# Side-chain changes in a minibinder for phosphopantetheine adenylyltransferase

An exposed β-strand offers backbone hydrogen bonds, but a partner that pairs with it must also accommodate the side chains around it. On bacterial phosphopantetheine adenylyltransferase, such a strand lies among helices that mix nonpolar and charged residues. An 86-residue minibinder meets this site mainly through its fourth strand and first helix.

Target sequence: MGKEKKIAIYPGSFDPITFGHIDIIIRAAKIFDSIVIAVTDDNTEKESLFSVPQRLKIIKHSLSHISNIEFSSFNNLLVDYASKNNIYTVIRGLRALSDFEYEFRMAIMNRNLNNKIETLFLMADPKYAHVSSSLVKQVHYFGGDISQFVPQSVLDSLRQLDDEKDN

Starting binder sequence: GRTRITVVVYAFAPNGDRYVPALEPRVITATLTADNQDAVGVAIDKRLEEIIATLREEDRERVAATGEPAVYSIVIVVDFEDIPDN

The two are predicted to dock like this:
């Protein structure tokens, strides 16, 4: 008799992916049989650093050595996307417990939208508690060094963006 | 209606190529209604803070006792169960 696979989805903007995200992904990959890293294409703001295709390319390059990870993107409600793909476990990362109150309310909302959805929270290593995509974008905008917060694929892609002139 | 919330806090640790539960899980229960969502969230947050601090301390004590690096991954699972009205 075959064993039931434990599959989870880890949604996020990943703009850019950080070592905090990678820490969560590595932990999740050791807990689940398969993980879908799902880039949100929310289209709600024009302040994104990378396009969704660029984000997927960066993430795939950064995590190519992990065999039980799949990559996707979606532009609809998470619960609808996940259930359409027969995935009912949603992973959320917590950098600090201060994030939990917001994430708890989101978990209640997702459950009200689809009562099969379960949310699993993974806490990041405390050394990444202050690392976020927003911090990375801000430091980069002001010309600061972000190399300790993001994988090399992010740095290479930023250099490529900076070299491409569309003025 | 009413909903039972069960929050289970695991400490996962390496076992071969995988992470598995290493300690007895810690459990928080609460009853959610239409009117108390914020209060329940605050109460659960306070209990989680205490539990997570305890698990971090146990990881540090394990390091001191064994010489092995700190390894606990804290996993929090939230479950909801509708409670029928009598």
């Amino acid at each position: 008799m075959g064993k039931e696979k434990k599959i989870a989805i880890y949604p996020g903007s990943f703009d850019p992916i950080t070592f905090g995200h990678i820490d969560i992904i590595i932990r999740a990959a050791k807990i689940f049989d398969s993980i879908v890293i799902a880039v949100t294409d929310d289209n709600t703001e024009k302040e994104s650093l990378f396009s969704v295709p660029q984000r997927l390319k960066i993430i795939k390059h950064s995590l190519s050595h992990i065999s039980n990870i799949e990559f996707s993107s979606f532009n609809n409600l998470l619960v609808d996307y996940a259930s359409k793909n027969n995935i009912y476990t949603v992973i959320r990362g917590l950098r600090a417990l201060s994030d939990f109150e917001y994430e708890f309310r989101m978990a209640i909302m997702n459950r009200n939208l689809n009562n099969k959805i379960e949310t699993l929270f993974l806490m990041a290593d405390p050394k990444y508690a202050h690392v976020s995509s927003s911090l990375v974008k801000q430091v980069h905008y002001f010309g600061g060094d972000i190399s300790q917060f993001v994988p090399q694929s992010v740095l290479d892609s930023l250099r490529q963006l900076d070299d491409e002139k569309d003025n | 209606g009413r909903t039972r919330i069960t929050v289970v806090v695991y400490a996962f640790a390496p076992n071969g190529d995988r992470y598995v539960p290493a300690l007895e899980p810690r459990v928080i229960t609460a009853t959610l209604t239409a009117d108390n969502q914020d209060a329940v969230g605050v109460a659960i947050d306070k209990r989680l803070e205490e539990i997570i601090a305890t698990l971090r301390e146990e990881d540090r004590e394990r390091v001191a006792a064994t010489g092995e690096p700190a390894v606990y991954s804290i996993v929090i699972v939230v479950d909801f169960e509708d409670i029928p009205d009598n």

All structures and outcomes here come from computational prediction, and none has been measured. Each step is compared with the parent sequence, the best design up to that point. Target residues are always labelled as such; all others belong to the binder.

## Step 1: F12L

F12L leaves predicted binding about the same. In the first strand, leucine rests against target I31 just as phenylalanine does, suggesting that this contact needs no aromatic ring. The change is not kept.

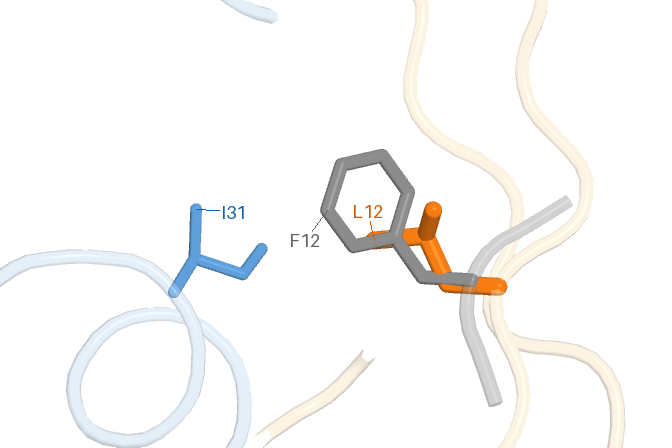
F12L beside target I31, with the old side chain in gray, the new one in orange and the target in blue. In every panel, a dashed line is a polar contact in that particular model; the discussion ignores those that don't recur across predictions.

## Step 2: D38N

D38N makes no appreciable difference to predicted binding. The aspartate, in the first helix, only grazes target R105, and the neutral asparagine has no steady partner. Elsewhere, V78 gains contact with target F104 but loses its backbone hydrogen bond to target T119. The parent sequence stays.

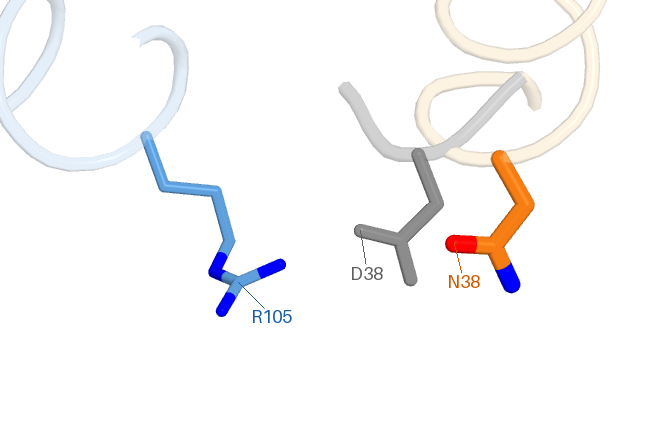
D38N shown with target R105.

## Step 3: F12L and V75A

Together, F12L and V75A give a predicted gain. L12 keeps the contact with target I31. In the fourth strand, valine touches target L120 and L122, whereas alanine retains only the former, and D45 now meets target L97.

Since F12L alone is neutral, V75A probably accounts for the gain. A smaller side chain may let the paired strands settle more comfortably, though the contacts do not establish this. Both changes enter the parent sequence.

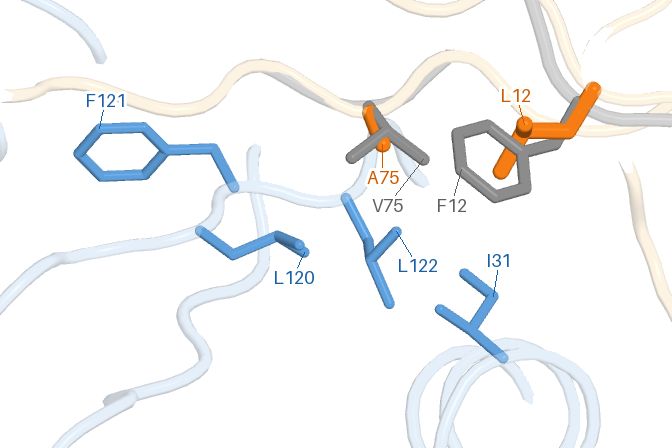
V75A and F12L with target I31, L120, F121 and L122.

## Step 4: D45R

D45R is predicted to boost binding. The aspartate in the first helix lies against target L97 and F100, with its negative charge close to that of target E101. Arginine keeps the leucine contact and forms a salt bridge with the glutamate. Relief of like-charge repulsion is a likely explanation, and the change is carried forward.

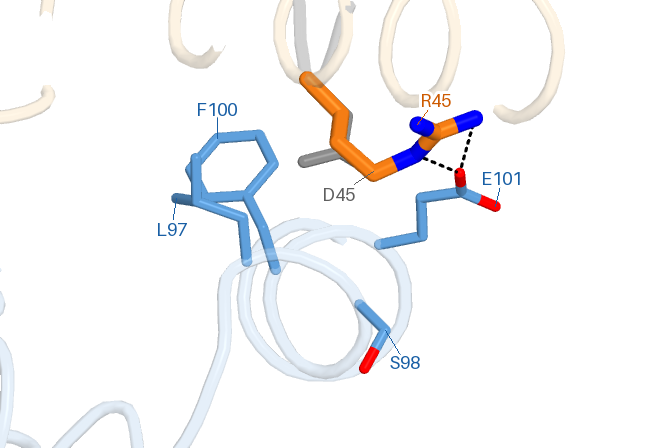
D45R among target L97, S98, F100 and E101.

## Step 5: E49G and E81K

With E49G and E81K, predicted binding is essentially unchanged. Glycine gives up most of the contact between helix position 49 and target L97, while position 81 in the fourth strand only brushes target R111, whichever charge it carries. Both positions appear peripheral, and neither change is kept.

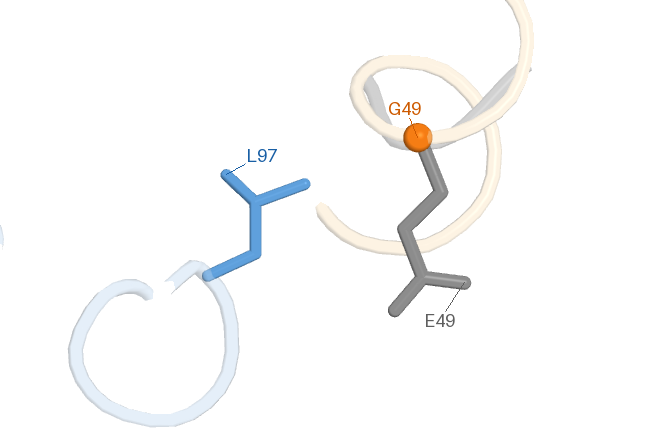
E49G beside target L97.

## Step 6: F80Q

F80Q yields neither a predicted gain nor a loss. The phenylalanine in the fourth strand lies against target A107, I108 and R111. Glutamine loses the alanine contact, keeps the others along with the backbone hydrogen bond to target R111, and adds a hydrogen bond to target N112.

Meanwhile, D79 trades its proximity to target E118 for a salt bridge with target R111, and Q37 leaves target I108. Polar interactions may offset the lost packing. The parent sequence retains F80.

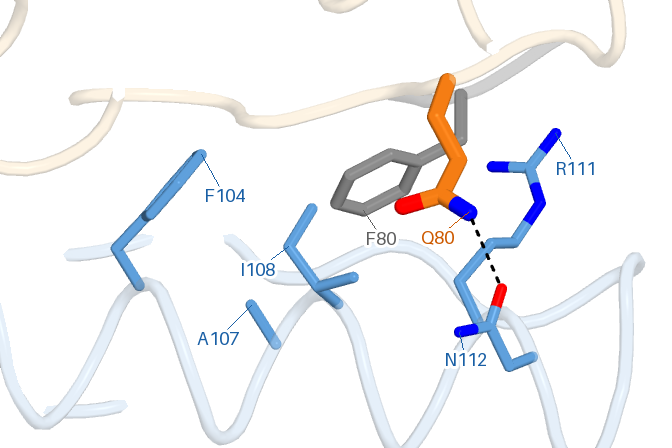
F80Q with target F104, A107, I108, R111 and N112.

## Step 7: D38W

The D38W variant is expected to bind about as well as the parent sequence. A glancing contact with target R105 gives way to an equally faint one with target E101, so the large ring apparently finds little surface to cover. D38 stays.

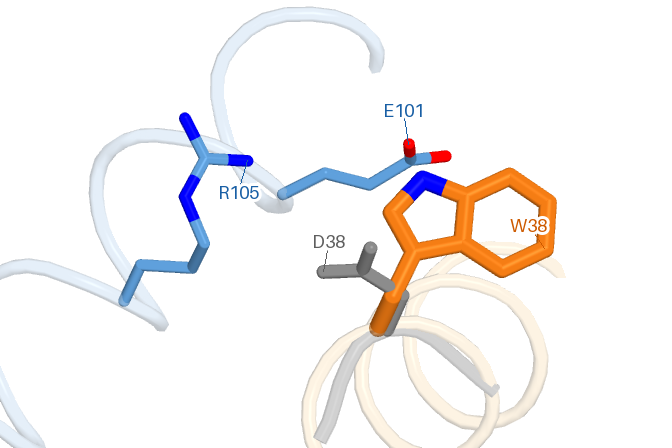
D38W shown with target E101 and R105.

## Step 8: S73T

S73T has little effect on predicted binding. Threonine preserves the hydrogen bond from this fourth-strand position to target R27 and also leans against that arginine, while Y19 loses contact with target I31. Either small hydroxyl side chain seems to serve, and serine remains.

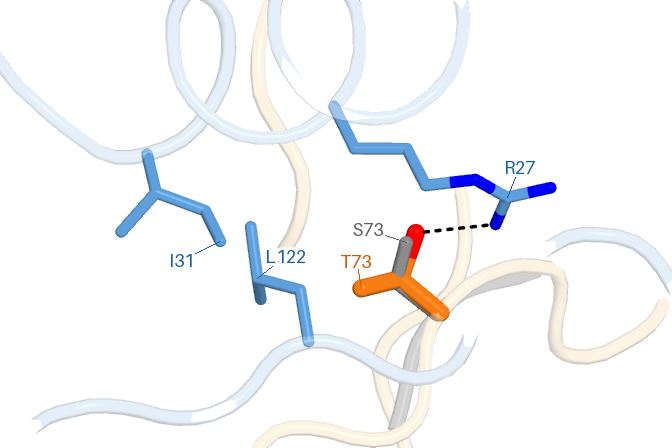
S73T with target R27, I31 and L122.

## Step 9: I44V and E49S

Combining I44V with E49S leaves predicted binding level. I44 reaches target F100 and F104, but the shorter valine reaches only the first, and S49 scarcely meets target L97. The helix seems to tolerate this modest trimming. Neither change is adopted.

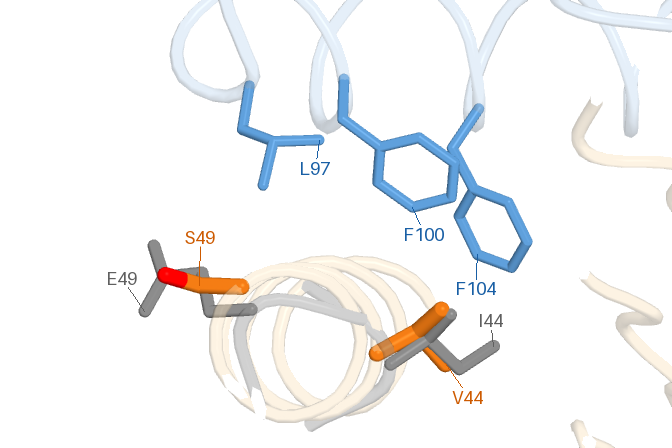
I44V and E49S with target L97, F100 and F104.

## Step 10: L48F and E81I

L48F with E81I brings a predicted loss. Leucine in the first helix fits against target L97 and F100, whereas phenylalanine exchanges the latter for target M123. Position 81 stays at the fringe of target R111. A poor fit of the rigid ring is plausible, although the changes are not tested separately. Both are dropped.

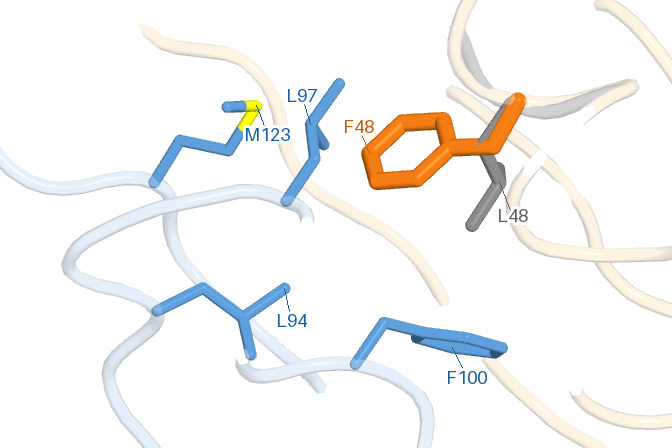
L48F among target L94, L97, F100 and M123.

## Step 11: A75S and I76V

A75S and I76V together are predicted to diminish binding. Alanine only skims the target strand in the parent sequence, while serine presses against target L120. V76 retains isoleucine's backbone hydrogen bond and side-chain contact with target F121. Farther away, I5 loses target F104 and Y19 loses target R27.

A hydroxyl beside a leucine, a smaller nonpolar surface at position 76, or both could be responsible. The parent sequence stands.

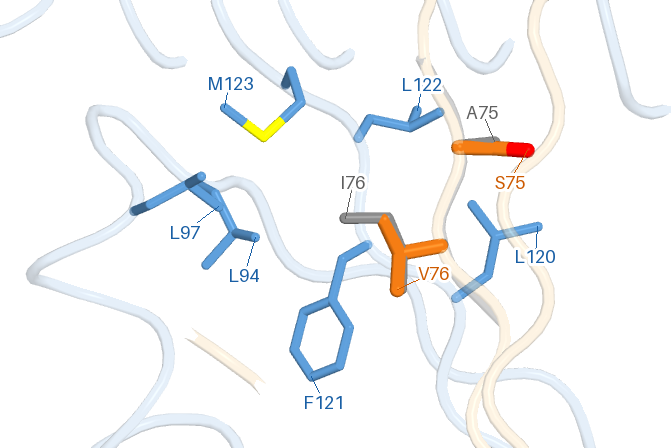
I76V and A75S with target L94, L97 and L120 through M123.

## Step 12: Q37W and G41K

The variant carrying Q37W and G41K is expected to be a weaker binder. Tryptophan adds target F104 to glutamine's contact with target I108. Where glycine hardly meets the target, lysine reaches target F104 but brings its positive charge near target R105.

Although I52 gains target M123, contacts disappear between L32 and target I108, V40 and target F104, and R45 and target L97. Added bulk and repulsion may be displacing the helix. Neither change is kept.

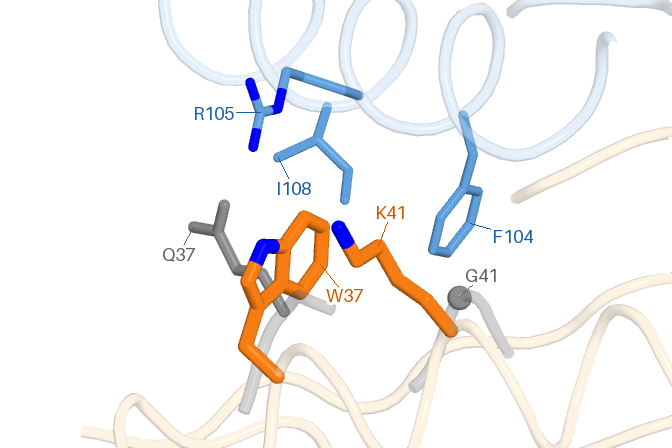
Q37W and G41K with target F104, R105 and I108.

## Step 13: V78A and F80L

V78A and F80L produce a predicted loss. V78 forms a backbone hydrogen bond with target T119 and nestles against target F121, and alanine holds neither firmly. L80 keeps the interactions with target I108 and R111 but misses target A107.

Glutamine gives up that same contact without penalty in step 6, so suspicion falls on V78A, though it is not isolated. Alanine is both smaller than valine and less inclined to form strands. The pair is set aside.

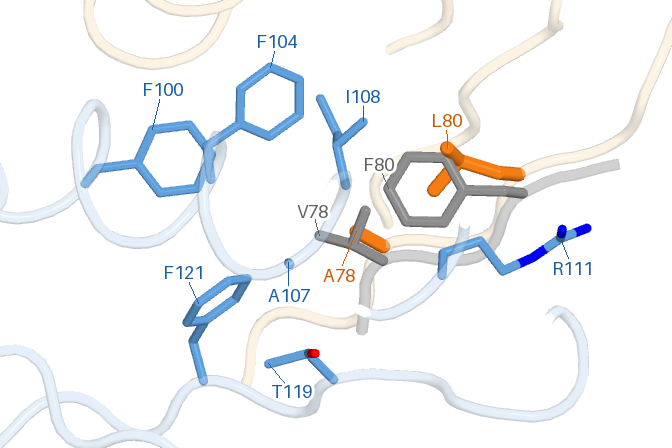
F80L and V78A with target residues including A107, I108, R111, T119 and F121.

## Step 14: S73D and I76K

S73D with I76K causes a large predicted loss. Aspartate replaces serine's hydrogen bond to target R27 with a salt bridge. Lysine keeps the backbone bond to target F121 but loses isoleucine's packing against it. Nearby, Y72 loses its backbone bond to target R27, and I74 loses both its backbone bond and its packing with target M123.

A charge in nonpolar surroundings probably loosens the strand pairing, although S73D may contribute. The parent sequence is retained.

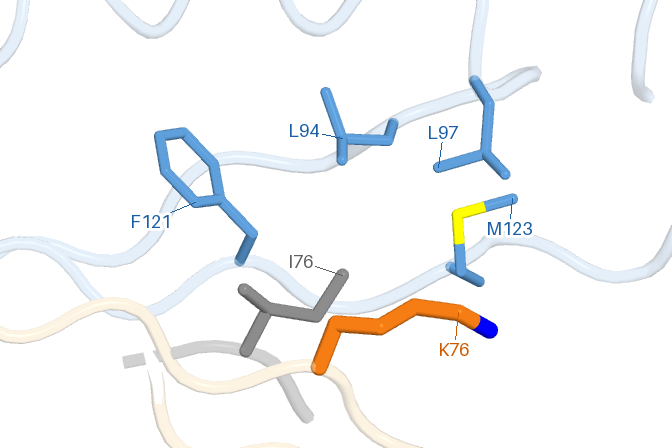
I76K among target L94, L97, F121 and M123.

## Step 15: I5S and Y72E

With I5S and Y72E, the design is expected to be a stronger binder. Serine in the first strand still touches target F104. Glutamate in the fourth keeps the backbone hydrogen bond to target R27, without tyrosine's packing against it.

These local contacts do not explain the gain. It may reflect a shift in seating, since R18 acquires hydrogen bonds to the backbone of target K30 and I31, and L32 reaches target F104. Neither change can be credited alone, and both join the parent sequence.

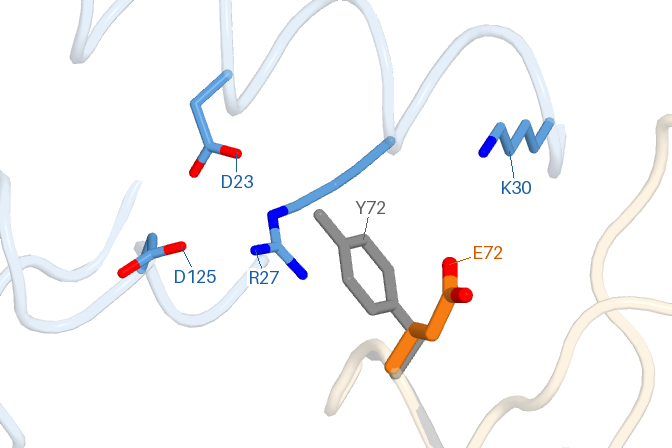
Y72E with target D23, R27, K30 and D125.

## Step 16: S73Y and F80D

S73Y and F80D are predicted to diminish binding sharply. Tyrosine lies against target R27 but lacks serine's hydrogen bond. F80 in this parent sequence spans target F104, A107, I108 and R111, whereas aspartate holds only the arginine, through contact and a backbone hydrogen bond. D79 also loses contact with target E118.

Placing a charge beside the nonpolar patch and losing the bond at position 73 could each be costly. Both changes are discarded.

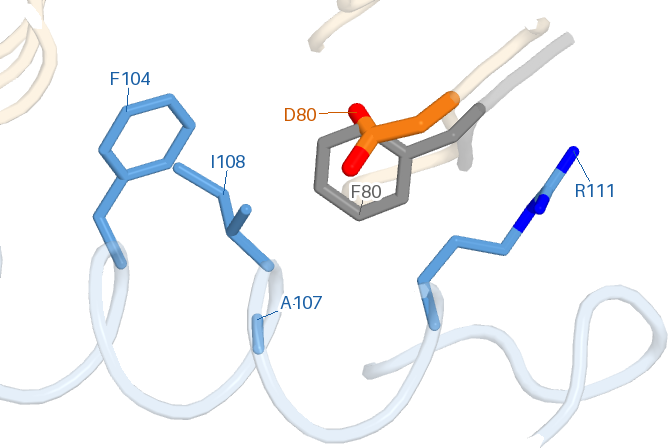
F80D with target F104, A107, I108 and R111.

## Step 17: R45M

R45M leaves predicted binding much as it is. Methionine covers target L97, F100 and E101 as arginine does, but forms no salt bridge. This suggests that the gain in step 4 owes more to replacing aspartate with a long, non-acidic side chain than to charge pairing. R45 stays.

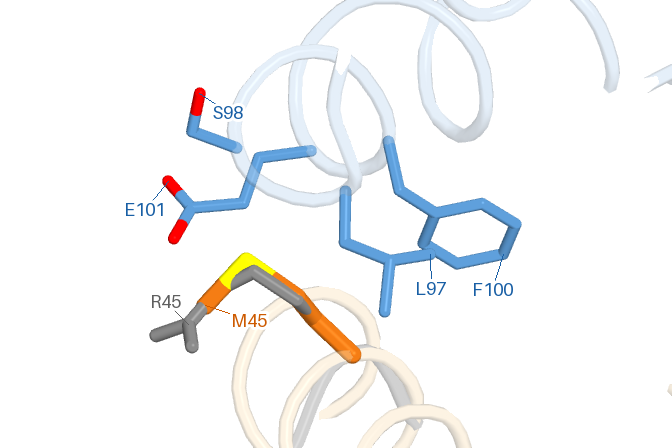
R45M among target L97, S98, F100 and E101.

## The design with I5S, F12L, D45R, Y72E and V75A

The best design of the series carries the changes from steps 3, 4 and 15. It has a confidently modelled interface and is expected to be a far stronger binder than the start.

Final binder sequence: GRTRSTVVVYALAPNGDRYVPALEPRVITATLTADNQDAVGVAIRKRLEEIIATLREEDRERVAATGEPAVESIAIVVDFEDIPDN

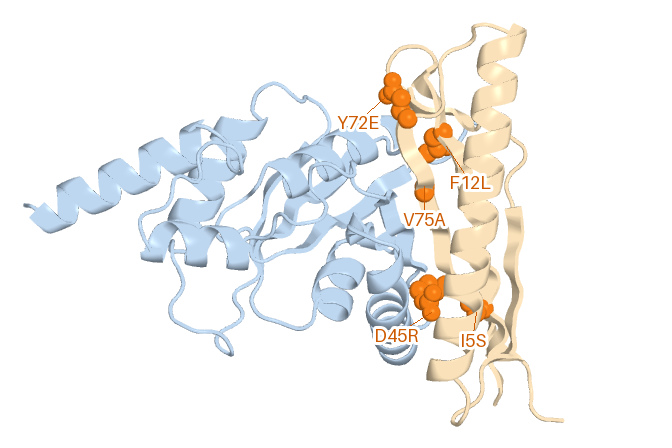
The whole final complex, with the target in pale blue, the binder in pale orange and the side chains that differ from the start as orange spheres.

## What this target wants from a binder

The predictions favor a strand in which I74, I76 and V78 pair with the backbone of target M123, F121 and T119 and supply branched nonpolar side chains. Between them, position 75 appears to prefer alanine to valine. Position 73 suits serine or threonine bonded to target R27, and position 80 suits phenylalanine or a hydrogen-bonding glutamine beside target I108 and R111. On the flanks, R18 and Y19 engage target K30, I31 and D33, and D82 pairs with target R111, though these binder positions are not varied.

Along the helix, the predictions favor aliphatic residues at 44 and 48 against the patch formed by target L97, F100 and F104, with arginine or methionine at 45. Positions 38 and 49 are tolerant.

They argue against aspartate facing target E101. On the less certain evidence of paired changes, they also disfavor lysine at 76, aspartate at 80, serine at 75, smaller residues at 76 or 78, and added bulk at 37, 41, 48 or 73.